# Designing a minibinder for a bacterial thioredoxin family protein

The target is a bacterial thioredoxin family protein: MDNKLKISTLEELEIILSSQKAVLLYFSTTSCNVGEALEPKIIALINSSFPKISFYSIDINFSPDIAAKFSAFVEPTILVFFEGKETIRKSRNISVFELQETIQRLYNLIFE

The starting minibinder is: MSEEEIARIEEEAVDILVRRLGFSEREARRAFADAREASGDPRQFLEFLREMEREGLSPERARRWVRALIRVYRRERRRARRR

Here is the predicted structure of the unmutated complex.
């Protein structure tokens, strides 16, 4: 189990976004059944199809300043950054298939 | 930005805070003043409030998010002054 997949402070996030080429942020709470069921599917998608994207989870209640900065109040919310820029935003009823399609197009452009 | 535009933004922000998010008028005016002082751009604060209104956040959660946003604005202003 990779305990370093969770981040809690803006300073950590800023270092990650400035130093890593592709980042997926998963915003949820530990008590949200929808977010709990979706998160493993997103991790599996990243590991199998997009291994160059780094996955990090953020607990909205524990880290409200991060959520406020990115206006990520709805759970679950997924943000994908390429080269430090937010390029994909999906919230609430997130289709894994549609997310994969959207990521794939940008992933191919960035990583060839 | 004109003073008239700022006043219009403030009235809409206060309206959302009071009518939809459970603030008193005094609390709403203070939150707007704090957000404006911290960010320098009251449109950002209004957009944030519109998002919270759209999502139907409870008054308790709305207060927490407003405080968090003002902290973020202050942090970003401090960081912009460093080299």
């Amino acid at each position: 189990m990779d305990n370093k997949l969770k981040i809690s402070t803006l300073e950590e996030l800023e270092i990650i976004l400035s130093s890593q080429k592709a980042v997926l942020l998963y915003f949820s709470t530990t008590s949200c059944n929808v977010g709990e069921a979706l998160e493993p599917k997103i991790i599996a998608l990243i590991n199998s199809s997009f291994p160059k994207i780094s996955f990090y989870s953020i607990d909205i209640n524990f880290s409200p300043d991060i959520a406020a900065k990115f206006s990520a109040f709805v759970e679950p919310t997924i943000l994908v950054f390429f080269e430090g820029k937010e390029t994909i935003r999906k919230s609430r009823n997130i289709s894994v298939f549609e997310l994969q399609e959207t990521i794939q197009r940008l992933y191919n452009l960035i990583f060839e | 930005m004109s003073e008239e535009e700022i006043a219009r933004i403030e009235e809409e922000a206060v309206d959302i805070l009071v009518r939809r998010l459970g603030f008193s008028e005094r609390e709403a005016r203070r939150a707007f003043a704090d957000a404006r002082e911290a960010s320098g751009d009251p449109r950002q604060f209004l957009e944030f409030l519109r998002e919270m209104e759209r999502e139907g956040l409870s008054p308790e959660r709305a207060r927490r998010w407003v405080r968090a946003l003002i902290r973020v604005y202050r942090r970003e202003r401090r960081r912009a002054r460093r080299r």

All structures and outcomes here are computed rather than measured, so read every effect on binding as a prediction.

## The salt bridges to target R92 and D65

Q: Making E55->I and R71->W in the starting binder would impair recognition of the target. True?

A: True, predicted recognition is far poorer. Binder E55, on helix 3, rests against target V74 and forms a salt bridge with R92, while binder R71, on helix 4, pairs with target D65. With both charges replaced by hydrophobic groups, the binder has no reliable placement, and neither substitution can be blamed alone. The starting design remains the template, meaning the best design so far, on which each step builds.

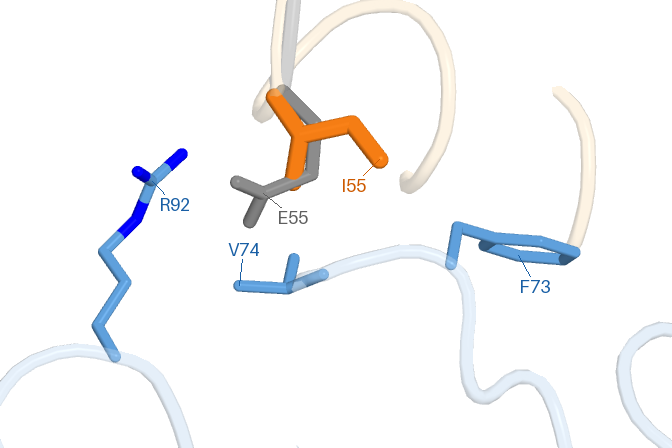
E55->I overlaid on the earlier pose, with the old side chain gray, the new one orange and target F73, V74 and R92 blue. Dashes in these pictures mark polar contacts in a single prediction; the description keeps to bonds found in a majority of the models.

Q: Would E55->D leave the binder binding any differently from the template?

A: Yes, more weakly, by prediction. Aspartate keeps the negative charge, the contact with target V74 and the salt bridge to R92. Its shorter reach might strain that arrangement, but the contacts themselves do not explain the loss.

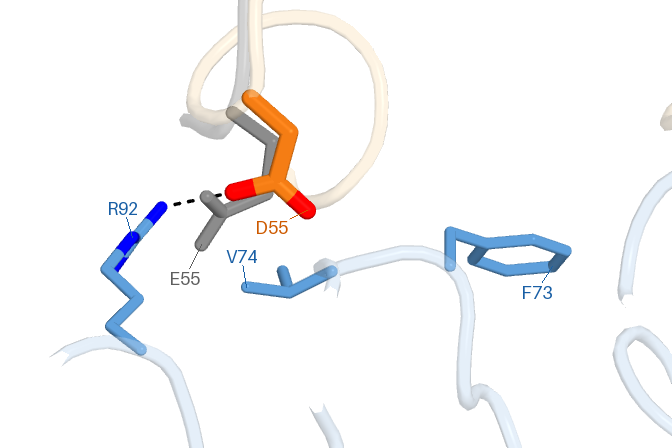
E55->D beside target F73, V74 and R92.

Q: What is your verdict on E55->N: a help, a hindrance or neither?

A: Neither, really: predicted binding is about the same, and the template stays. Asparagine gives up the bridge to target R92 but touches both F73 and V74, while binder W65 gains contact with target A68. The bridge therefore seems dispensable, perhaps because the added packing compensates.

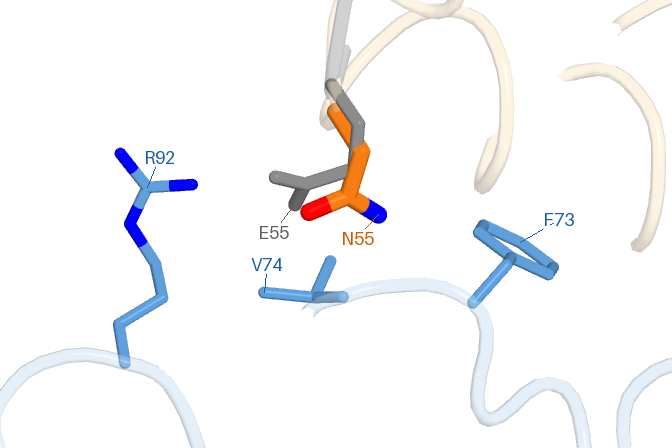
E55->N beside target F73, V74 and R92.

Q: R71->K would impair recognition of the target. True?

A: True, and the predicted loss is large. Binder R71 forms a salt bridge with target D65, and although lysine is also positive, the variant finds no convincing position on the target. Charge alone appears insufficient; arginine's longer reach and broad, hydrogen-bonding guanidinium group may matter.

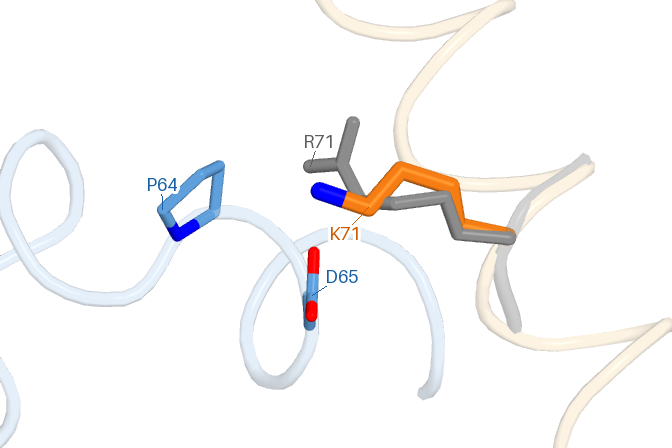
R71->K near target P64 and D65.

Q: Would V72->W change how well the binder holds the target?

A: Yes, it is expected to bind far more weakly. Binder V72 sits on helix 4 against target D65 and K69. With tryptophan there, the bound arrangement becomes uncertain, plausibly because a double ring cannot fit where a compact valine does.

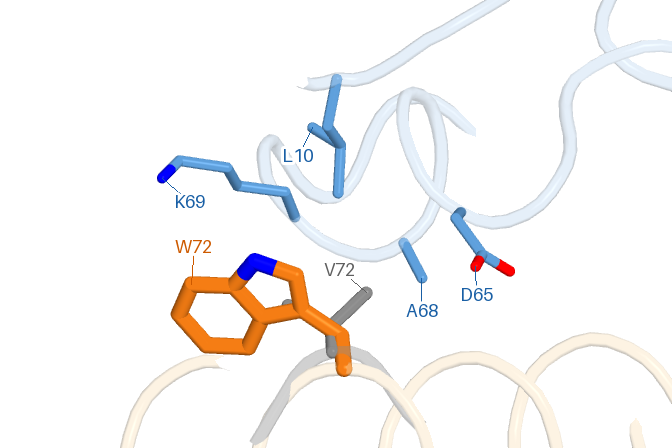
V72->W overlaid on the earlier pose, with target L10, D65, A68 and K69.

Q: Are E51->H and E55->Q together a help, a hindrance or neither?

A: A large hindrance to predicted binding. On helix 3, binder E51 lies against target F73, and binder E55 meets target V74 and R92. The variant loses both negative charges and has no dependable pose. Since asparagine is tolerated at 55, losing that salt bridge is unlikely to be the whole explanation.

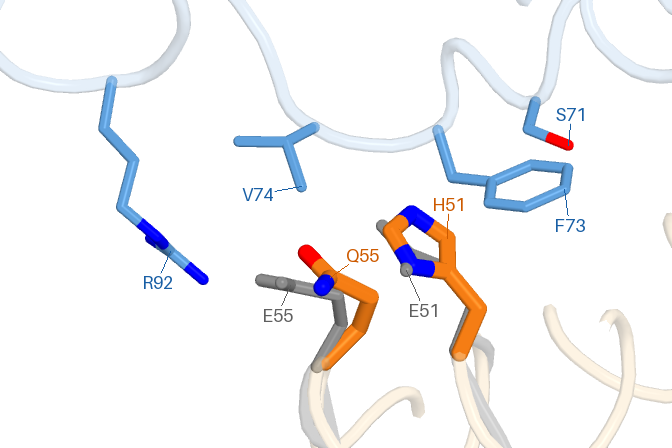
E51->H and E55->Q overlaid on the earlier pose, with target S71, F73, V74 and R92.

## Target F73 and the polar contacts beyond it

Q: F48->Q together with R79->K would impair recognition. True?

A: Not true; predicted recognition improves, and this design becomes the template. On helix 3, binder position 48 trades aromatic packing against target F73 for a hydrogen bond to target S71. On helix 4, binder K79 keeps the salt bridge to target E14, though it lies near the like charge of target K69. The new hydrogen bond is a plausible source of the gain, but this step does not separate the substitutions.

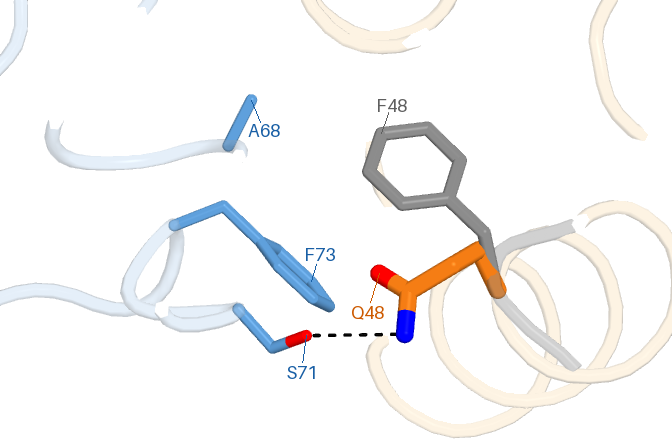
F48->Q with target A68, S71 and F73.

Q: Would R71->M make binding any different from the new template's?

A: Yes, much weaker in the prediction. Binder R71 both leans on target D65 and pairs with its charge. Methionine is long and flexible but cannot form a salt bridge, and no clear binding mode emerges. As with lysine, imitating part of arginine seems inadequate.

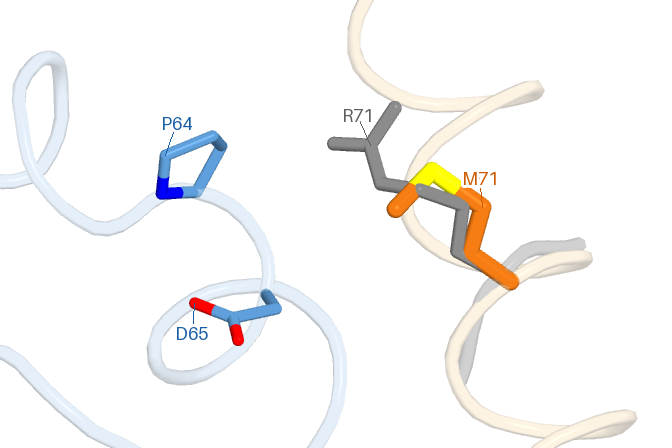
R71->M near target P64 and D65.

Q: How would you judge W65->Q with L69->K: help, hindrance or neither?

A: A hindrance, with a steep predicted drop. In this template, binder W65 covers target A67, A68, A72 and F73, and its helix 4 neighbour L69 touches target A68. With two polar replacements, the binder cannot be placed with confidence. This patch probably needs hydrophobic cover, though each position's share is unknown.

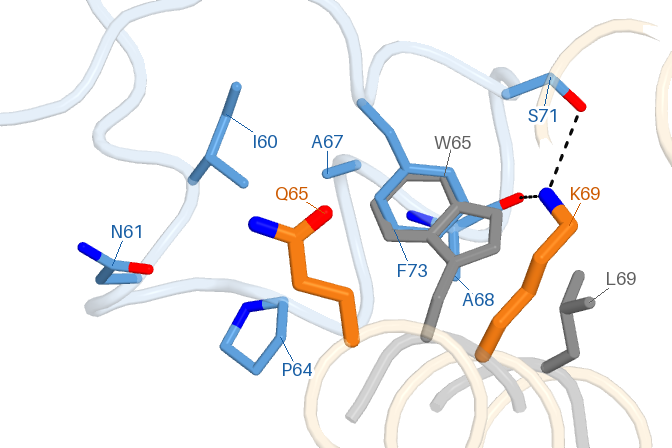
W65->Q and L69->K facing target residues including P64, A67, A68 and F73.

Q: Combining M52->L and E76->N would impair recognition. True?

A: True, computed recognition falls sharply. Binder M52, on helix 3, only grazes target F73. Binder E76, on helix 4, bridges to target K69 while sitting near the negative target E14. The variant has no well-defined pose. Removing the bridge may contribute, but so may the branched leucine.

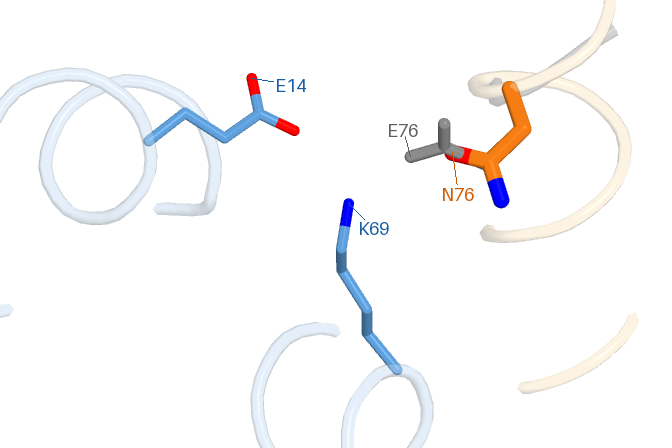
E76->N with target E14 and K69.

Q: Would L57->M plus R71->Y shift binding relative to the template?

A: Yes, toward far weaker predicted binding. Binder L57 reaches target F73 from a loop, and binder R71 pairs with target D65; after the substitutions, the docking is unresolved. Tyrosine lacks arginine's charge, and the result fits the other losses at 71, although the loop substitution is not tested alone.

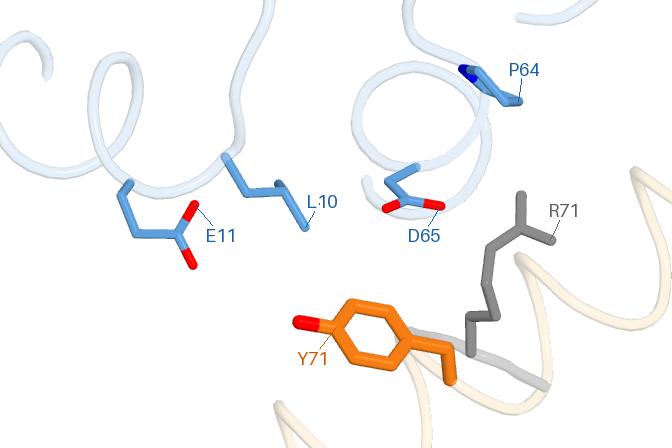
R71->Y with target L10, E11, P64 and D65.

Q: What is the verdict on E51->Q with W65->Y: help, hindrance or neither?

A: A help to predicted binding, and both enter the template. Binder Q51 stays against target F73 and adds a hydrogen bond to the backbone of target S71, which its amide can donate and a carboxylate cannot. Binder Y65 retains target A67 and F73, exchanging A68 and A72 for P64. Binder M52 also settles against target F73, and binder A68 against target D65. The smaller ring may allow closer seating, but either substitution could be responsible.

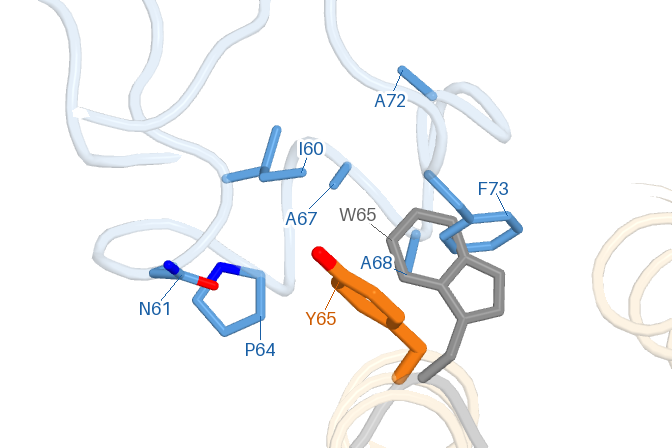
W65->Y among target residues including P64, A67, A68, A72 and F73.

## Along helix 4, from target P64 to E14

Q: A68->L in the binder would impair recognition. True?

A: True, modelled recognition suffers greatly. This alanine's methyl group lies against target P64 and D65, and with leucine no trustworthy complex emerges. The two backbones probably approach too closely here to admit a larger side chain.

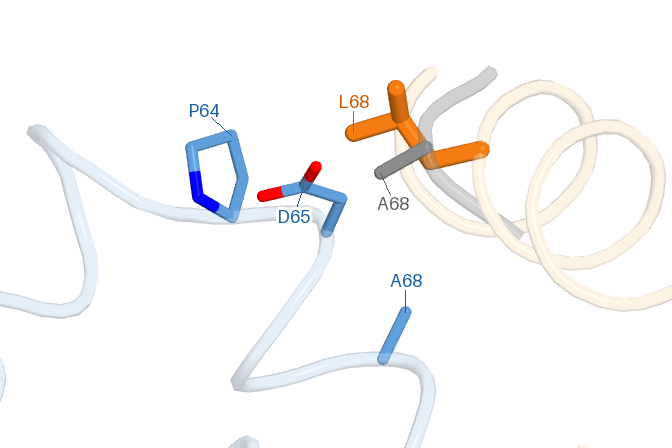
Binder A68->L opposite target P64, D65 and A68.

Q: Would K79->F leave the binder binding any differently?

A: No, essentially no differently in the prediction, so the template keeps lysine. The salt bridge to target E14 gives way to a glancing contact, and binder Q51 loses its hydrogen bond to target S71. Meanwhile, binder R75 is no longer close to the positive target K69. These effects may cancel, or position 79 may simply contribute little.

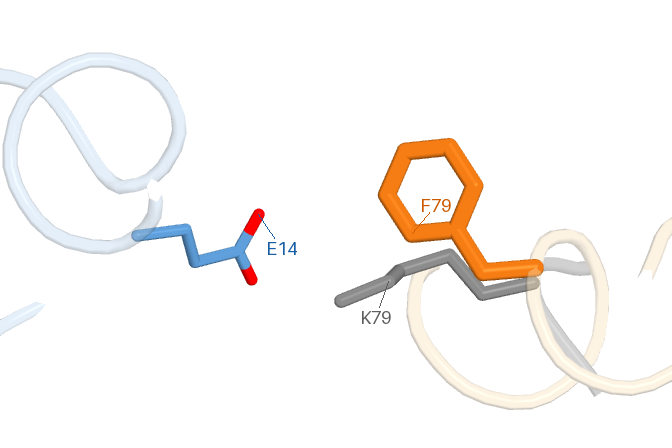
K79->F beside target E14.

Q: Is E76->M a help, a hindrance or neither?

A: A hindrance to predicted binding. Binder E76 pairs with target K69, whereas methionine finds no lasting partner. Binder Y65 gains contact with target I60, but binder Q51 loses its bond to target S71. The glutamate's salt bridge appears to be worth more than any repulsion from nearby target E14.

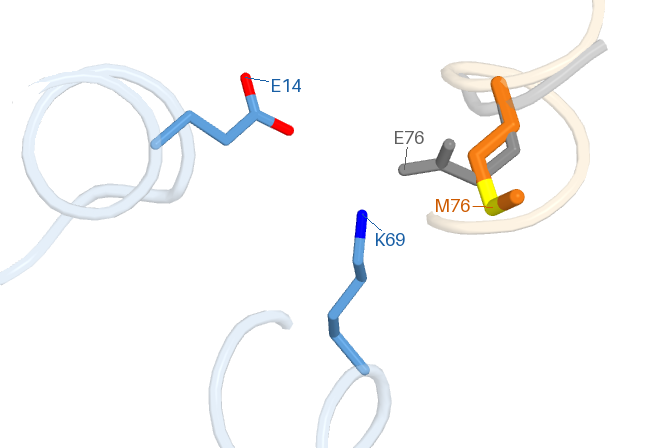
E76->M with target E14 and K69.

Q: E55->A together with R75->E would impair recognition. True?

A: True, by a wide predicted margin. Binder position 55 loses target V74 and R92 and touches F73 instead. Binder R75 lies against target L10 and bridges to E11 and E14, but glutamate there holds no stable contact. Binder Q51 also loses its bond to target S71, and the hydrogen bond from binder R64 shifts to the backbone of target N61. Pointing an acid at an acidic patch is a likely cost, though this step does not isolate it.

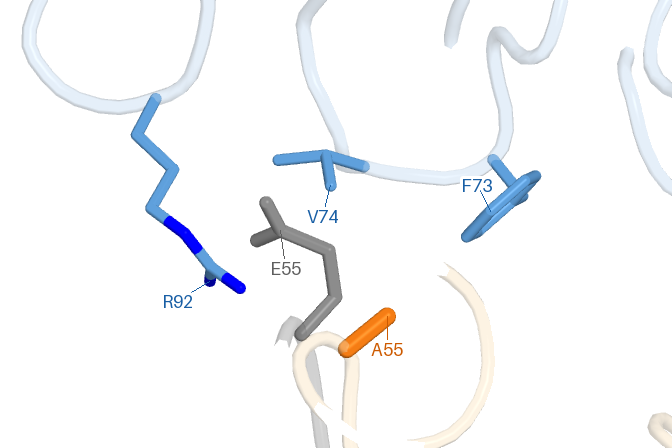
E55->A beside target F73, V74 and R92.

## The target surface from I60 to F73

Q: Would A68->R in the binder alter its hold on the target?

A: Yes, the predicted hold is far weaker. Alanine fits against target P64 and D65. Arginine could in principle pair with that aspartate, yet the variant lacks a credible pose. Alongside the leucine result, this suggests that size is the constraint.

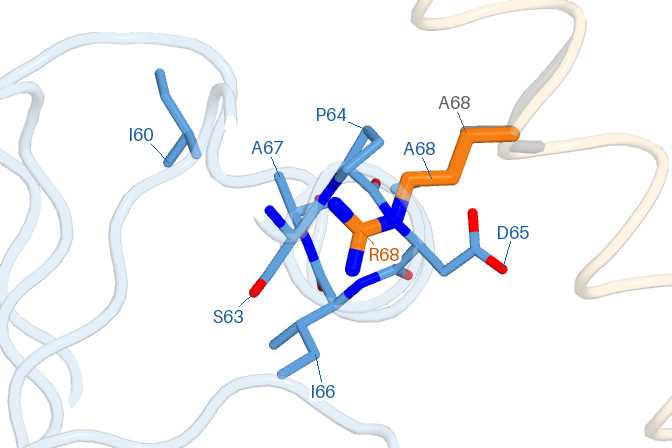
Binder A68->R overlaid on the earlier pose, with target residues including I60, P64, D65 and A68.

Q: And your verdict on binder A68->W with V72->W: help, hindrance or neither?

A: A major hindrance, as computed. The two small binder residues together meet target P64, D65 and K69; with tryptophans, the binder's position is left in doubt. Crowding is the likely reason, consistent with the earlier steps that enlarge each site separately.

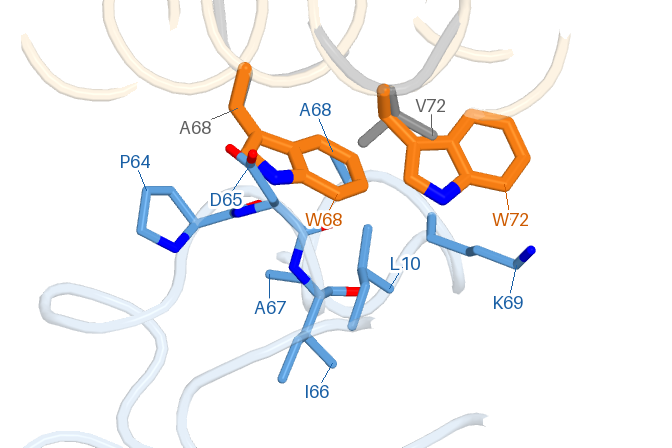
Binder A68->W and V72->W overlaid on the earlier pose, with target residues including L10, P64, D65 and K69.

Q: Y65->F would impair recognition of the target. True?

A: Not true; predicted recognition improves, and the template takes the substitution. Binder F65 keeps target A67 and F73, lets go of P64, and picks up I60 and A68. The only chemical difference is the missing hydroxyl, which suggests that a wholly nonpolar ring suits this hydrophobic patch better.

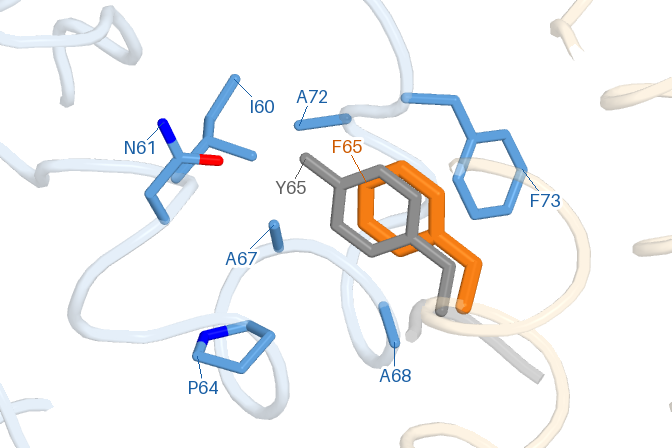
Y65->F among target residues including I60, P64, A67, A68 and F73.

## The whole interface

The best design carries F48->Q, E51->Q, W65->F (by way of tyrosine) and R79->K. It is predicted to bind far better than the start, with a confidently modelled interface.

Its sequence is: MSEEEIARIEEEAVDILVRRLGFSEREARRAFADAREASGDPRQFLEQLRQMEREGLSPERARRFVRALIRVYRRERRKARRR

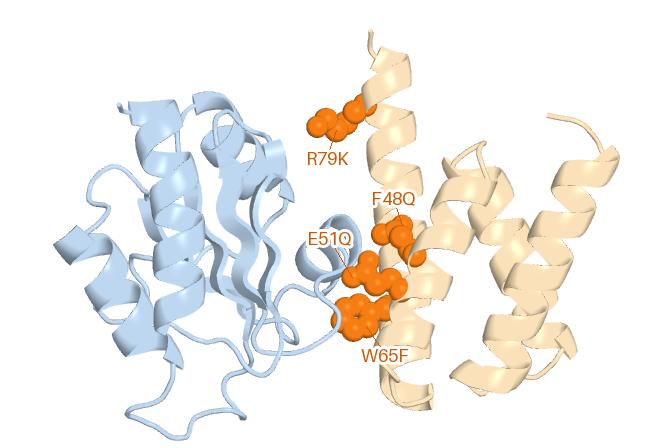
The final complex, with the target pale blue, the binder pale orange and the side chains that differ from the start as orange spheres.

For this target, the predictions favor a hydrophobic centre with polar partners around it. Phenylalanine at binder position 65 covers target I60, A67, A68 and F73, accompanied by binder M52, L57 and L69. Glutamines at binder positions 48 and 51 supply hydrogen bonds to target S71, although each is tested only alongside another substitution.

Along helix 4, the predictions favor small side chains at binder positions 68 and 72, arginine at 71 for target D65, and glutamate at 76 for target K69. Arginine at 75 complements target E11 and E14, with less direct evidence. There is some freedom at binder position 79, which accepts phenylalanine, and at 55, where asparagine matches glutamate but aspartate falls short.

The predictions argue against adding bulk at binder positions 68 or 72, replacing R71 even with lysine, and removing the acid at 76. Paired substitutions also caution against making 65 and 69 polar together, or reversing the charge at 75.